A tyrosine stood on one of the target's helices, offering an aromatic face for packing and a hydroxyl for hydrogen bonding, and the starting binder made use of both. The target was a norsolorinic acid reductase-like protein from a fungus of the sordariomyceta, possibly a single domain of it, and the binder was a nanobody of 117 residues. All structures and effects described here came from computation, and none was measured by experiment.

Target sequence: MTSTIVLISGANRGLGKGLLELYLAKPDHIVIAANRDPENAASKALAKLPTGSGSRLIVVKVDASIETDALEAVKTLTSQGIDHIDIVIANAGVSYAWPKVSELKIEDLQGHLVPNVFGVVWLYQATLPLLLKAERPKFATIGSTSGCLEVSCSSRERWYWVLFMIADFKQ

Starting nanobody sequence: EVQLVESGGGLVQPGGSLRLSCVGSGRGFDPLFRGWYRQAPGQEPEFLARIFIDGSIEYADSVKGRFTISRDLAKSTVYLQMDYLKPEDTAVYYCNALLVDTWEDAWGQGTQVTVSS

Backbone model:
């Protein structure tokens, strides 16, 4: 009876879209695509995806580089009757420069840290009140190297994947 | 219940090749990615390769150029082609999958690969 509610950032292409397709095809799921640009062709195409019985898609704007977007998205979701979230998957990020540390430009570092680290934290903080209302909440990040960040939730907690910072400064 | 079954391990001489297979089955087999790890005695498990649901692939630096991951979706099978094998590649090789229903890893029982003359 109760729907499983899954929020995926960066869900309009690649791995995020693959995850969205997987969940959306399941019965009784509300799948929330938190995309940088809800109005682009990739986001609009999501509406045509195979959808399981009793399932539906919601698209909201979240640019991982914009501090306030996640909070605004949660406000929008709450106004639409979303009262909890079972799974949050932080998949949005960028990778456009890979210099040696000795050659690193600060603006390139900031351009990666903001969406890949700060954006993940902002999404976690914004969704945490809704995660805490779920029975078995999960917050997961997707990165090139697996890690573990235990997320403390009110009753039953699971191991979560931790995004390894792009700027982990492999020396 | 989800099951992963590896095969293709064995004894091979240095410079040789092996192809490992991993068949996934069972209710709830719904992987975000499938991958390969190895563990030699007394060592930490080492990530080797994974292939994601969208077909994107990640390799460990230690095996790039020698190992190739691939899949056959119709057979629910993932492969690890291992070329130019060295004695240092001797280990138990495990396949794994991250299941999206539970967000838990599933693991095979492992297959021994021994590279020795």
């Amino acid at each position: 009876m109760t729907s499983t509610i899954v929020l995926i950032s960066g869900a309009n292409r690649g791995l995020g879209k693959g995850l969205l397709e997987l969940y959306l095809a399941k019965p009784d799921h509300i799948v929330i695509a938190a995309n940088r640009d809800p109005e682009n062709a990739a986001s609009k195409a999501l509406a045509k995806l195979p959808t399981g019985s009793g399932s539906r898609l919601i698209v909201v704007k979240v640019d991982a580089s914009i501090e306030t977007d996640a909070l605004e998205a949660v406000k929008t979701l709450t106004s639409q009757g979303i009262d909890h979230i079972d799974i949050v998957i932080a998949n949005a990020g960028v990778s456009y420069a890979w210099p040696k540390v000795s050659e690193l430009k600060i603006e390139d570092l900031q351009g990666h840290l903001v969406p890949n680290v700060f954006g993940v934290v902002w999404l976690y903080q914004a969704t945490l009140p809704l995660l805490l209302k779920a029975e078995r909440p999960k917050f997961a990040t997707i990165g090139s190297t697996s890690g573990c960040l235990e997320v403390s939730c009110s009753s039953r907690e699971r191991w979560y994947w931790v995004l390894f910072m792009i700027a982990d400064f492999k020396q | 219940e989800v099951q992963l079954v590896e095969s293709g391990g064995g004894l091979v001489q240095p410079g040789g090749s092996l192809r490992l297979s991993c068949v996934g089955s069972g209710r709830g087999f719904d992987p975000l990615f499938r991958g390969w790890y190895r563990q030699a005695p007394g060592q930490e498990p080492e990530f080797l390769a994974r292939i994601f649901i969208d077909g994107s692939i990640e390799y460990a630096d230690s095996v790039k150029g020698r190992f190739t991951i691939s899949r056959d979706l119709a057979k629910s099978t993932v492969y690890l082609q291992m070329d130019y094998l060295k004695p240092e590649d001797t280990a138990v090789y495990y396949c794994n999958a991250l299941l999206v229903d539970t967000w838990e890893d599933a693991w095979g029982q492992g297959t021994q690969v021994t590279v020795s003359s």

Residues are numbered sequentially along each chain, without an antibody numbering scheme. The tyrosine, Tyr23 of the target, was held by Val100 and Trp103 of the binder's third complementarity-determining region (CDR3). Nearby, the binder's Asp30 and Asp101 formed salt bridges with the target's Lys26, while CDR1 and CDR2 lay across the target's Gly14, Leu15, Gly18, Leu19 and Leu22. Each candidate was made by mutating the best design available at that point, called the template, and was compared with it.

Introduced into the starting binder, Ile53Thr in CDR2 was a predicted setback for binding. Isoleucine had rested against the target's Gly18, where the absence of a side chain leaves room for a nonpolar group to approach the helix. With threonine, the binder could not be placed reliably on the target. Threonine keeps the branched shape but is smaller and carries a hydroxyl, which probably suited this surface poorly. The template was unchanged.

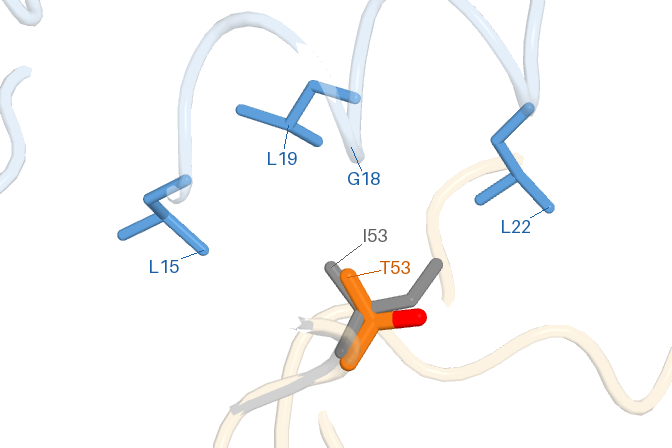
Ile53Thr is shown near target Leu15, Gly18, Leu19 and Leu22, with the variant laid onto the earlier design's pose, the old side chain in gray, the new one in orange and target residues in blue. Here and below, any dashes link polar atoms that lie close in one sampled model; only those that persist from model to model count as bonds in the text.

For Phe52Trp, also in CDR2, the predicted binding outlook was positive. Both rings lay against the target's Leu15, and the binder settled into a different position after the mutation. The residue's partner was thus the same, but the broader indole may have covered more of the nonpolar surface around that leucine. This candidate became the template.

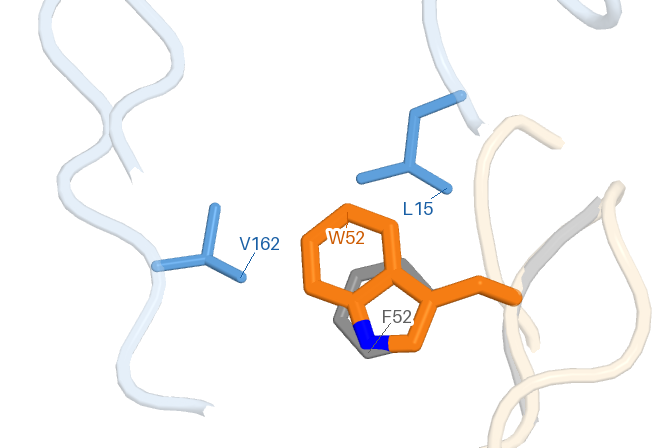
Phe52Trp is shown with target Leu15 and Val162, the old binder laid onto the new pose.

Benchmarked against the template, the candidate carrying Val100Thr and Trp103Leu in CDR3 ranked far lower for predicted binding. Val100 had nestled against the target's Leu22 and Tyr23, with its backbone hydrogen-bonded to the tyrosine. Trp103 had also bonded to Tyr23 while lying on the target's Ile89, Lys138, Ala140 and Phe164. The candidate gave no dependable model of the complex. Threonine brought polarity to a nonpolar contact, and leucine offered neither the indole's breadth nor its donor, so either could have been responsible. Both were discarded.

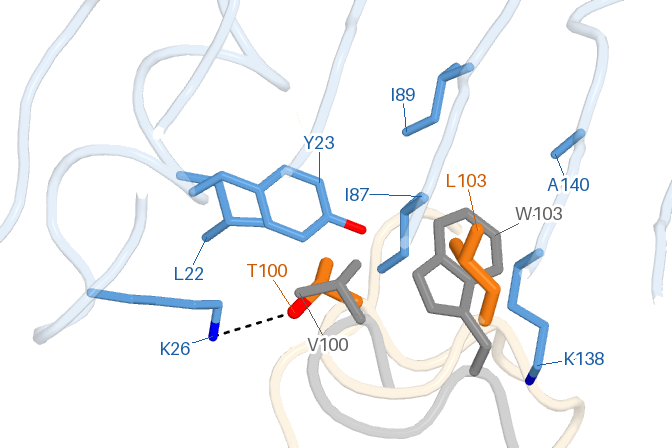
Trp103Leu and Val100Thr are shown with target Leu22, Tyr23, Lys26, Ile87, Ile89, Lys138 and Ala140.

Introduced together, Leu32Ile in CDR1 and Glu58Asp in CDR2 were a predicted improvement for binding. Isoleucine met the target's Leu19, just as leucine had. Glu58 had held no lasting contact in the template, and the shorter aspartate only grazed the target's Glu157 and Arg158. These small differences did not explain the gain, and this candidate alone could not assign it to either mutation. Both entered the template.

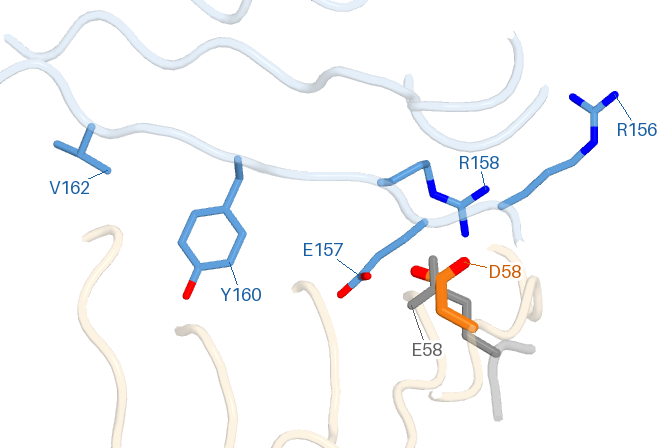
Glu58Asp is shown with target Arg156, Glu157, Arg158, Tyr160 and Val162.

For Ser56Glu in CDR2 combined with Asp105Gly in CDR3, the predicted binding outlook was neutral. Ser56 had been hydrogen-bonded to the target's Arg158, and Asp105 to its Tyr160. Neither replacement kept a consistent contact, although glutamate might have been expected to pair with the arginine. The lost bonds may have been worth little, as is common where water competes for polar groups. The template stayed as it was.

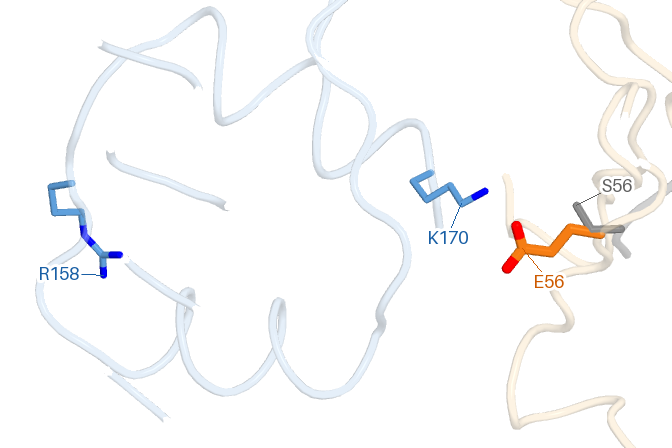
Ser56Glu is shown with target Arg158 and Lys170.

Benchmarked against the template, the Asp58Glu candidate, which restored the original CDR2 residue, ranked about equally for predicted binding. Where aspartate had brushed the target's Glu157 and Arg158, the longer glutamate lay along Arg156, Glu157 and Arg158 and formed a hydrogen bond with the backbone of Arg158. The added contact brought no evident benefit. Since the two acids were interchangeable here, the earlier gain probably owed more to Leu32Ile. Asp58 was retained.

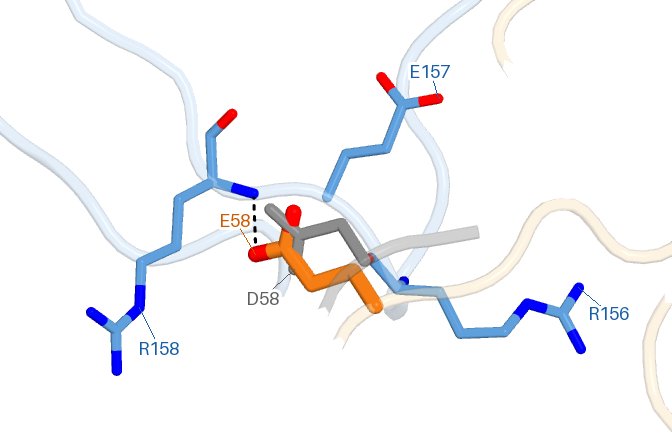
Asp58Glu is shown with target Arg156, Glu157 and Arg158.

Introduced into the template, Trp103Phe in CDR3 was a predicted setback for binding. Tryptophan had been hydrogen-bonded to the target's Tyr23 and had covered Ile89, Lys138, Ala140 and Val162. Phenylalanine kept Ile89, Lys138 and Ala140 and reached Ile87 and Phe164 as the binder moved, but it lost Val162 and the bond to Tyr23. A plain aromatic ring could therefore occupy this patch of the target's strands, though it apparently could not replace the indole's combination of shape and an NH group. Trp103 was kept.

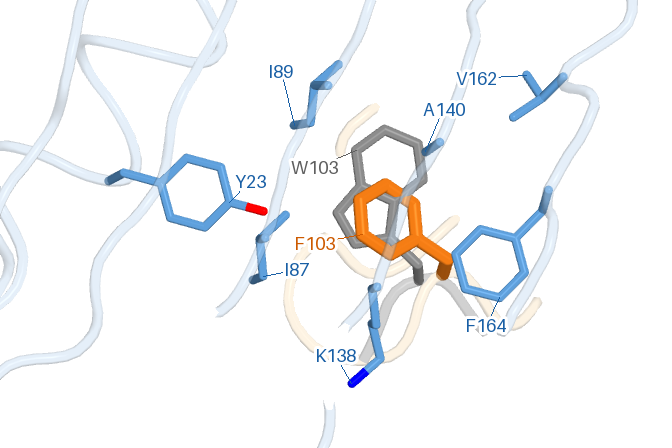
Trp103Phe is shown with target Tyr23, Ile87, Ile89, Lys138, Ala140, Val162 and Phe164.

For Pro31Leu in CDR1 together with Trp52Glu in CDR2, the predicted binding outlook was strongly negative. Pro31 had made only glancing contact with the target's Leu22, whereas Trp52 had by now been lying against Leu15, Ile142 and Arg158. No trustworthy bound arrangement emerged for the candidate. A carboxylate among the target's leucine and isoleucine side chains was a plausible cause, but removing proline could also have loosened CDR1. Neither mutation was carried forward.

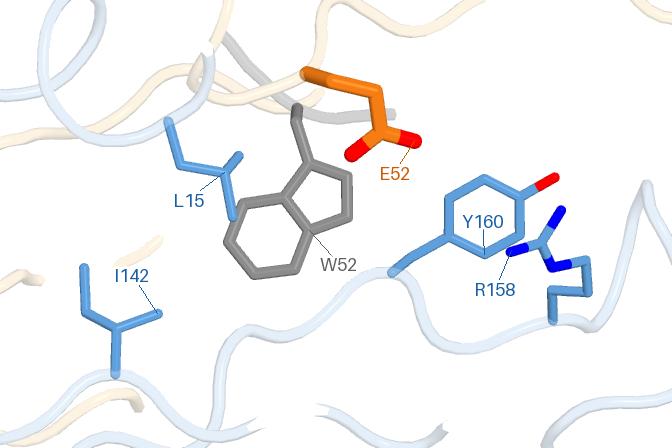
Trp52Glu is shown with target Leu15, Ile142, Arg158 and Tyr160.

Benchmarked against the template, the Trp52Gln candidate ranked far lower for predicted binding. Glutamine still touched the target's Leu15, but the contacts with Ile142 and Arg158 disappeared and the binder changed position. This single mutation showed that position 52 was sensitive even when no charge was introduced. Taken with the advantage of tryptophan over phenylalanine, it suggested that a large, flat ring was needed to span the target's helix and strands. The template kept Trp52.

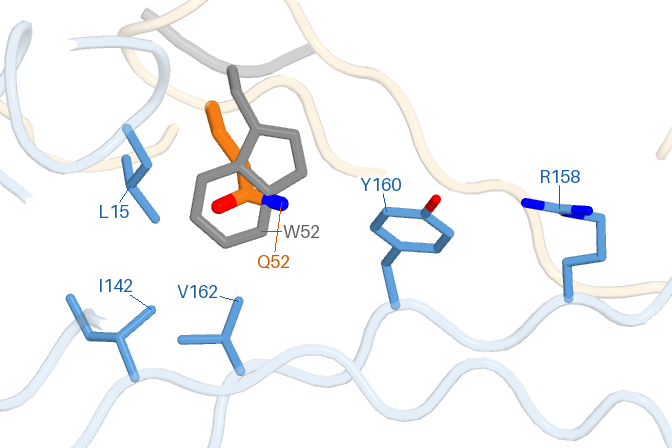
Trp52Gln is shown with target Leu15, Ile142, Arg158, Tyr160 and Val162.

Introduced as a pair, Asp58Trp in CDR2 and Leu98Pro in CDR3 were a major predicted setback for binding. Asp58 had sat lightly beside the target's Glu157 and Arg158, and Leu98 had leaned on its Tyr160. The candidate's position on the target was left uncertain. Tryptophan may have been too bulky for that charged stretch, while proline removes a backbone NH and could have distorted the base of CDR3. The effects could not be separated, and both mutations were dropped.

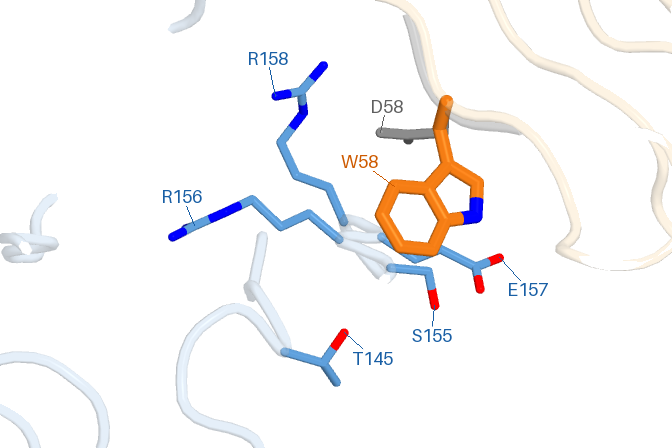
Asp58Trp is shown with target Thr145, Ser155, Arg156, Glu157 and Arg158, the variant laid onto the earlier design's pose.

For Trp103Tyr in CDR3, the predicted binding outlook was strongly negative. In place of the indole's bond to the target's Tyr23 and its fit against Ile89, Lys138, Ala140 and Val162, the candidate yielded no reliable complex. Tyrosine can donate a hydrogen bond, but it does so from the tip of its ring, in a different direction from tryptophan. Its hydroxyl may have been forced against nonpolar surface, which would explain a heavier penalty than that seen with phenylalanine. The template again kept Trp103.

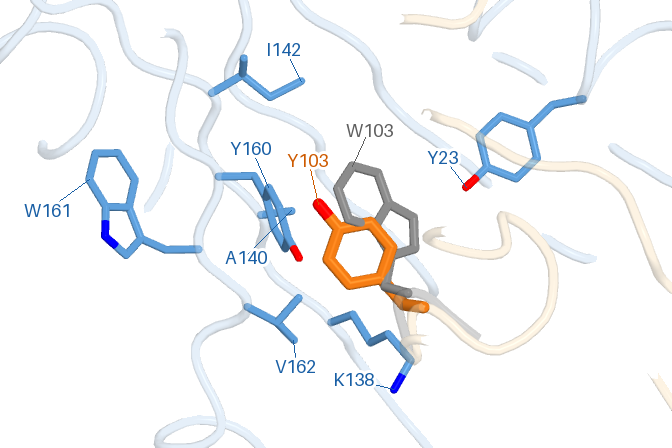
Trp103Tyr is shown with target Tyr23, Lys138, Ala140, Ile142, Tyr160, Trp161 and Val162, the variant laid onto the earlier design's pose.

Benchmarked against the template, the candidate with Asp54Asn in CDR2 ranked far lower for predicted binding. Both residues lay against the target's Gly14 and Leu15, but only aspartate formed a hydrogen bond with the backbone of Leu15, and the binder was displaced after the mutation. Exposed backbone NH groups at the start of a helix are good partners for a carboxylate. The neutral amide, although almost the same size, was probably too weak an acceptor to anchor the loop. Asp54 remained.

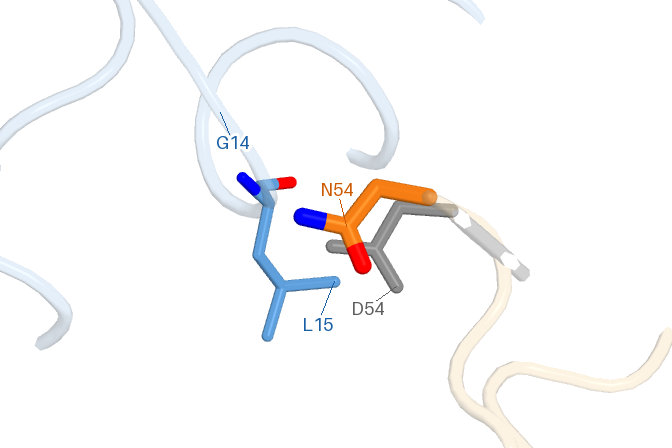
Asp54Asn is shown with target Gly14 and Leu15.

Introduced together, Arg50Lys in CDR2 and Val100Arg in CDR3 were a large predicted setback for binding. Arg50 had been hydrogen-bonded to the backbone of the target's Arg158, and Val100 had been seated against Leu22 and Tyr23. The candidate could not be modelled on the target with any assurance. Lysine may have missed the backbone bond, and arginine put a long, charged chain at a nonpolar site close to the target's Lys26. Neither could be blamed alone, and the template was unchanged.

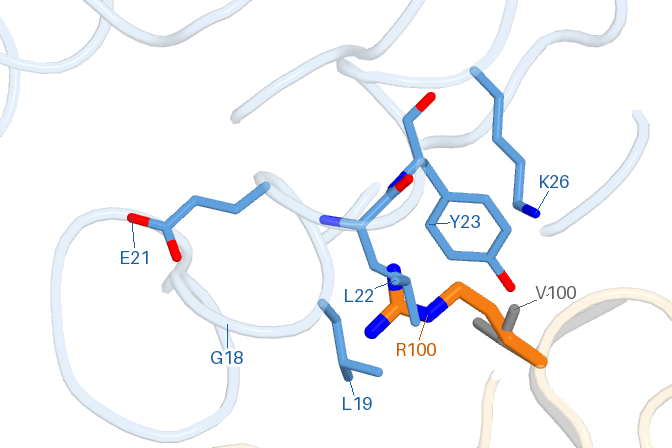
Val100Arg is shown with target Gly18, Leu19, Glu21, Leu22, Tyr23 and Lys26, the variant laid onto the earlier design's pose.

For Ser56Tyr in CDR2, the predicted binding outlook was positive. Serine's hydrogen bond to the target's Arg158 gave way to contact between the tyrosine and that arginine. Elsewhere, the binder's Asp54 gained a salt bridge with Arg158, its Asp58 closed against the target's Glu157, and its Glu104 met the target's Phe164. Aromatic rings associate well with arginine, and the tyrosine may have steadied Arg158 within reach of Asp54. This candidate became the template.

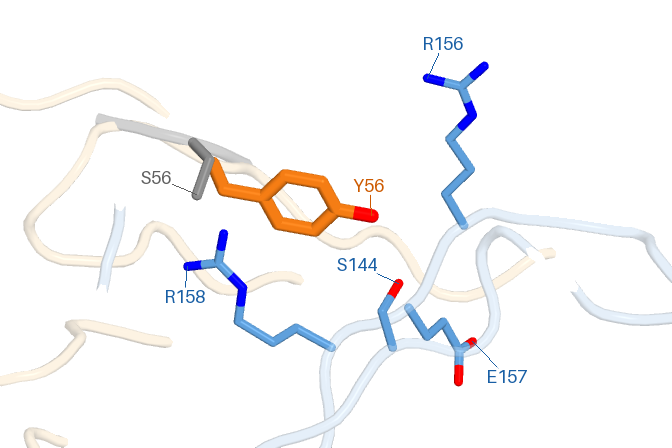
Ser56Tyr is shown with target Ser144, Arg156, Glu157 and Arg158.

Benchmarked against the template, the candidate with Ile53Val in CDR2 and Asp105Glu in CDR3 ranked higher for predicted binding. Valine preserved isoleucine's contacts with the target's Gly18 and Leu22. It is about the size of threonine, which suggested that polarity had been the earlier difficulty at this position. Asp105 had only skimmed the target's Tyr160 in this template, whereas the longer glutamate formed a hydrogen bond with it. Tyr160 also gained contact with the binder's Trp103 and lost contact with its Trp52. The gain could not be assigned to one mutation, and both were kept.

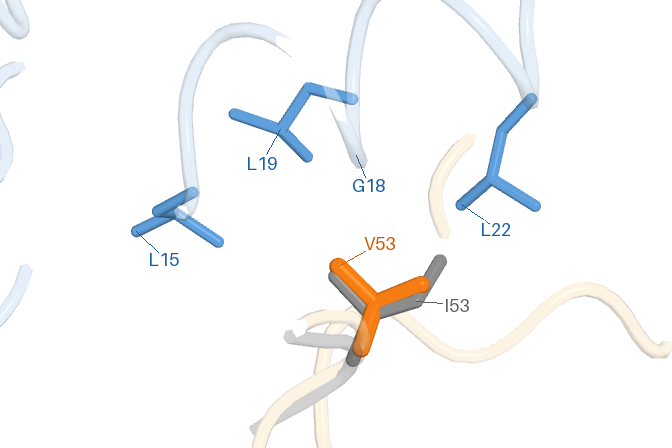
Ile53Val is shown with target Leu15, Gly18, Leu19 and Leu22.

That last candidate was the best design overall. It carried Leu32Ile, Phe52Trp, Ile53Val, Ser56Tyr, Glu58Asp and Asp105Glu, ranked far above the starting nanobody for predicted binding, and had a confidently modelled interface.

Final nanobody sequence: EVQLVESGGGLVQPGGSLRLSCVGSGRGFDPIFRGWYRQAPGQEPEFLARIWVDGYIDYADSVKGRFTISRDLAKSTVYLQMDYLKPEDTAVYYCNALLVDTWEEAWGQGTQVTVSS

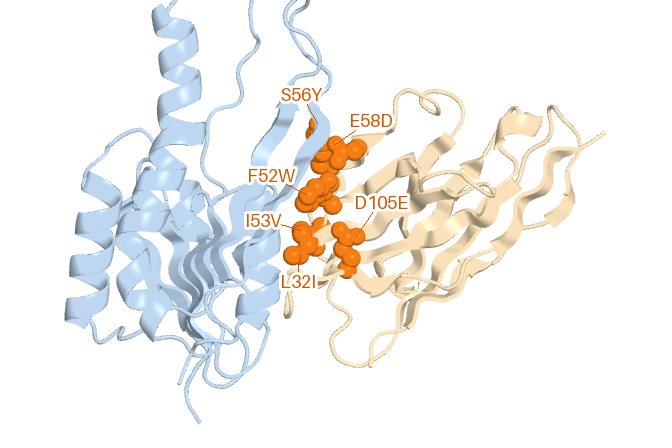
The whole final complex is shown with the target in pale blue, the binder in pale orange and the side chains that differ from the start as orange spheres.

The predictions favored a binder built around two tryptophans and an aspartate. Trp103 bonded to the target's Tyr23 while covering the strand surface around Ile89, Ala140 and Val162, and Trp52 lay against the target's Leu15 and Arg158. Asp54 engaged both the Leu15 backbone and the charge of Arg158, with the binder's Tyr56 alongside that arginine. Branched nonpolar residues at binder positions 32, 53 and 100 suited the target's helical face from Gly18 to Tyr23. The binder's Asp30 and Asp101 paired with the target's Lys26, although neither was varied. Position 58 accepted either acid, and glutamate at 105 reached the target's Tyr160.

The predictions disfavored smaller rings at binder position 103, a polar side chain in place of the ring at 52, a hydroxyl at 53 and loss of the charge at 54. Polar or charged residues at 100, proline at 98, tryptophan at 58, lysine at 50 and leucine at 31 appeared only in pairs that fared badly, so they remained suspect without being individually shown to do harm.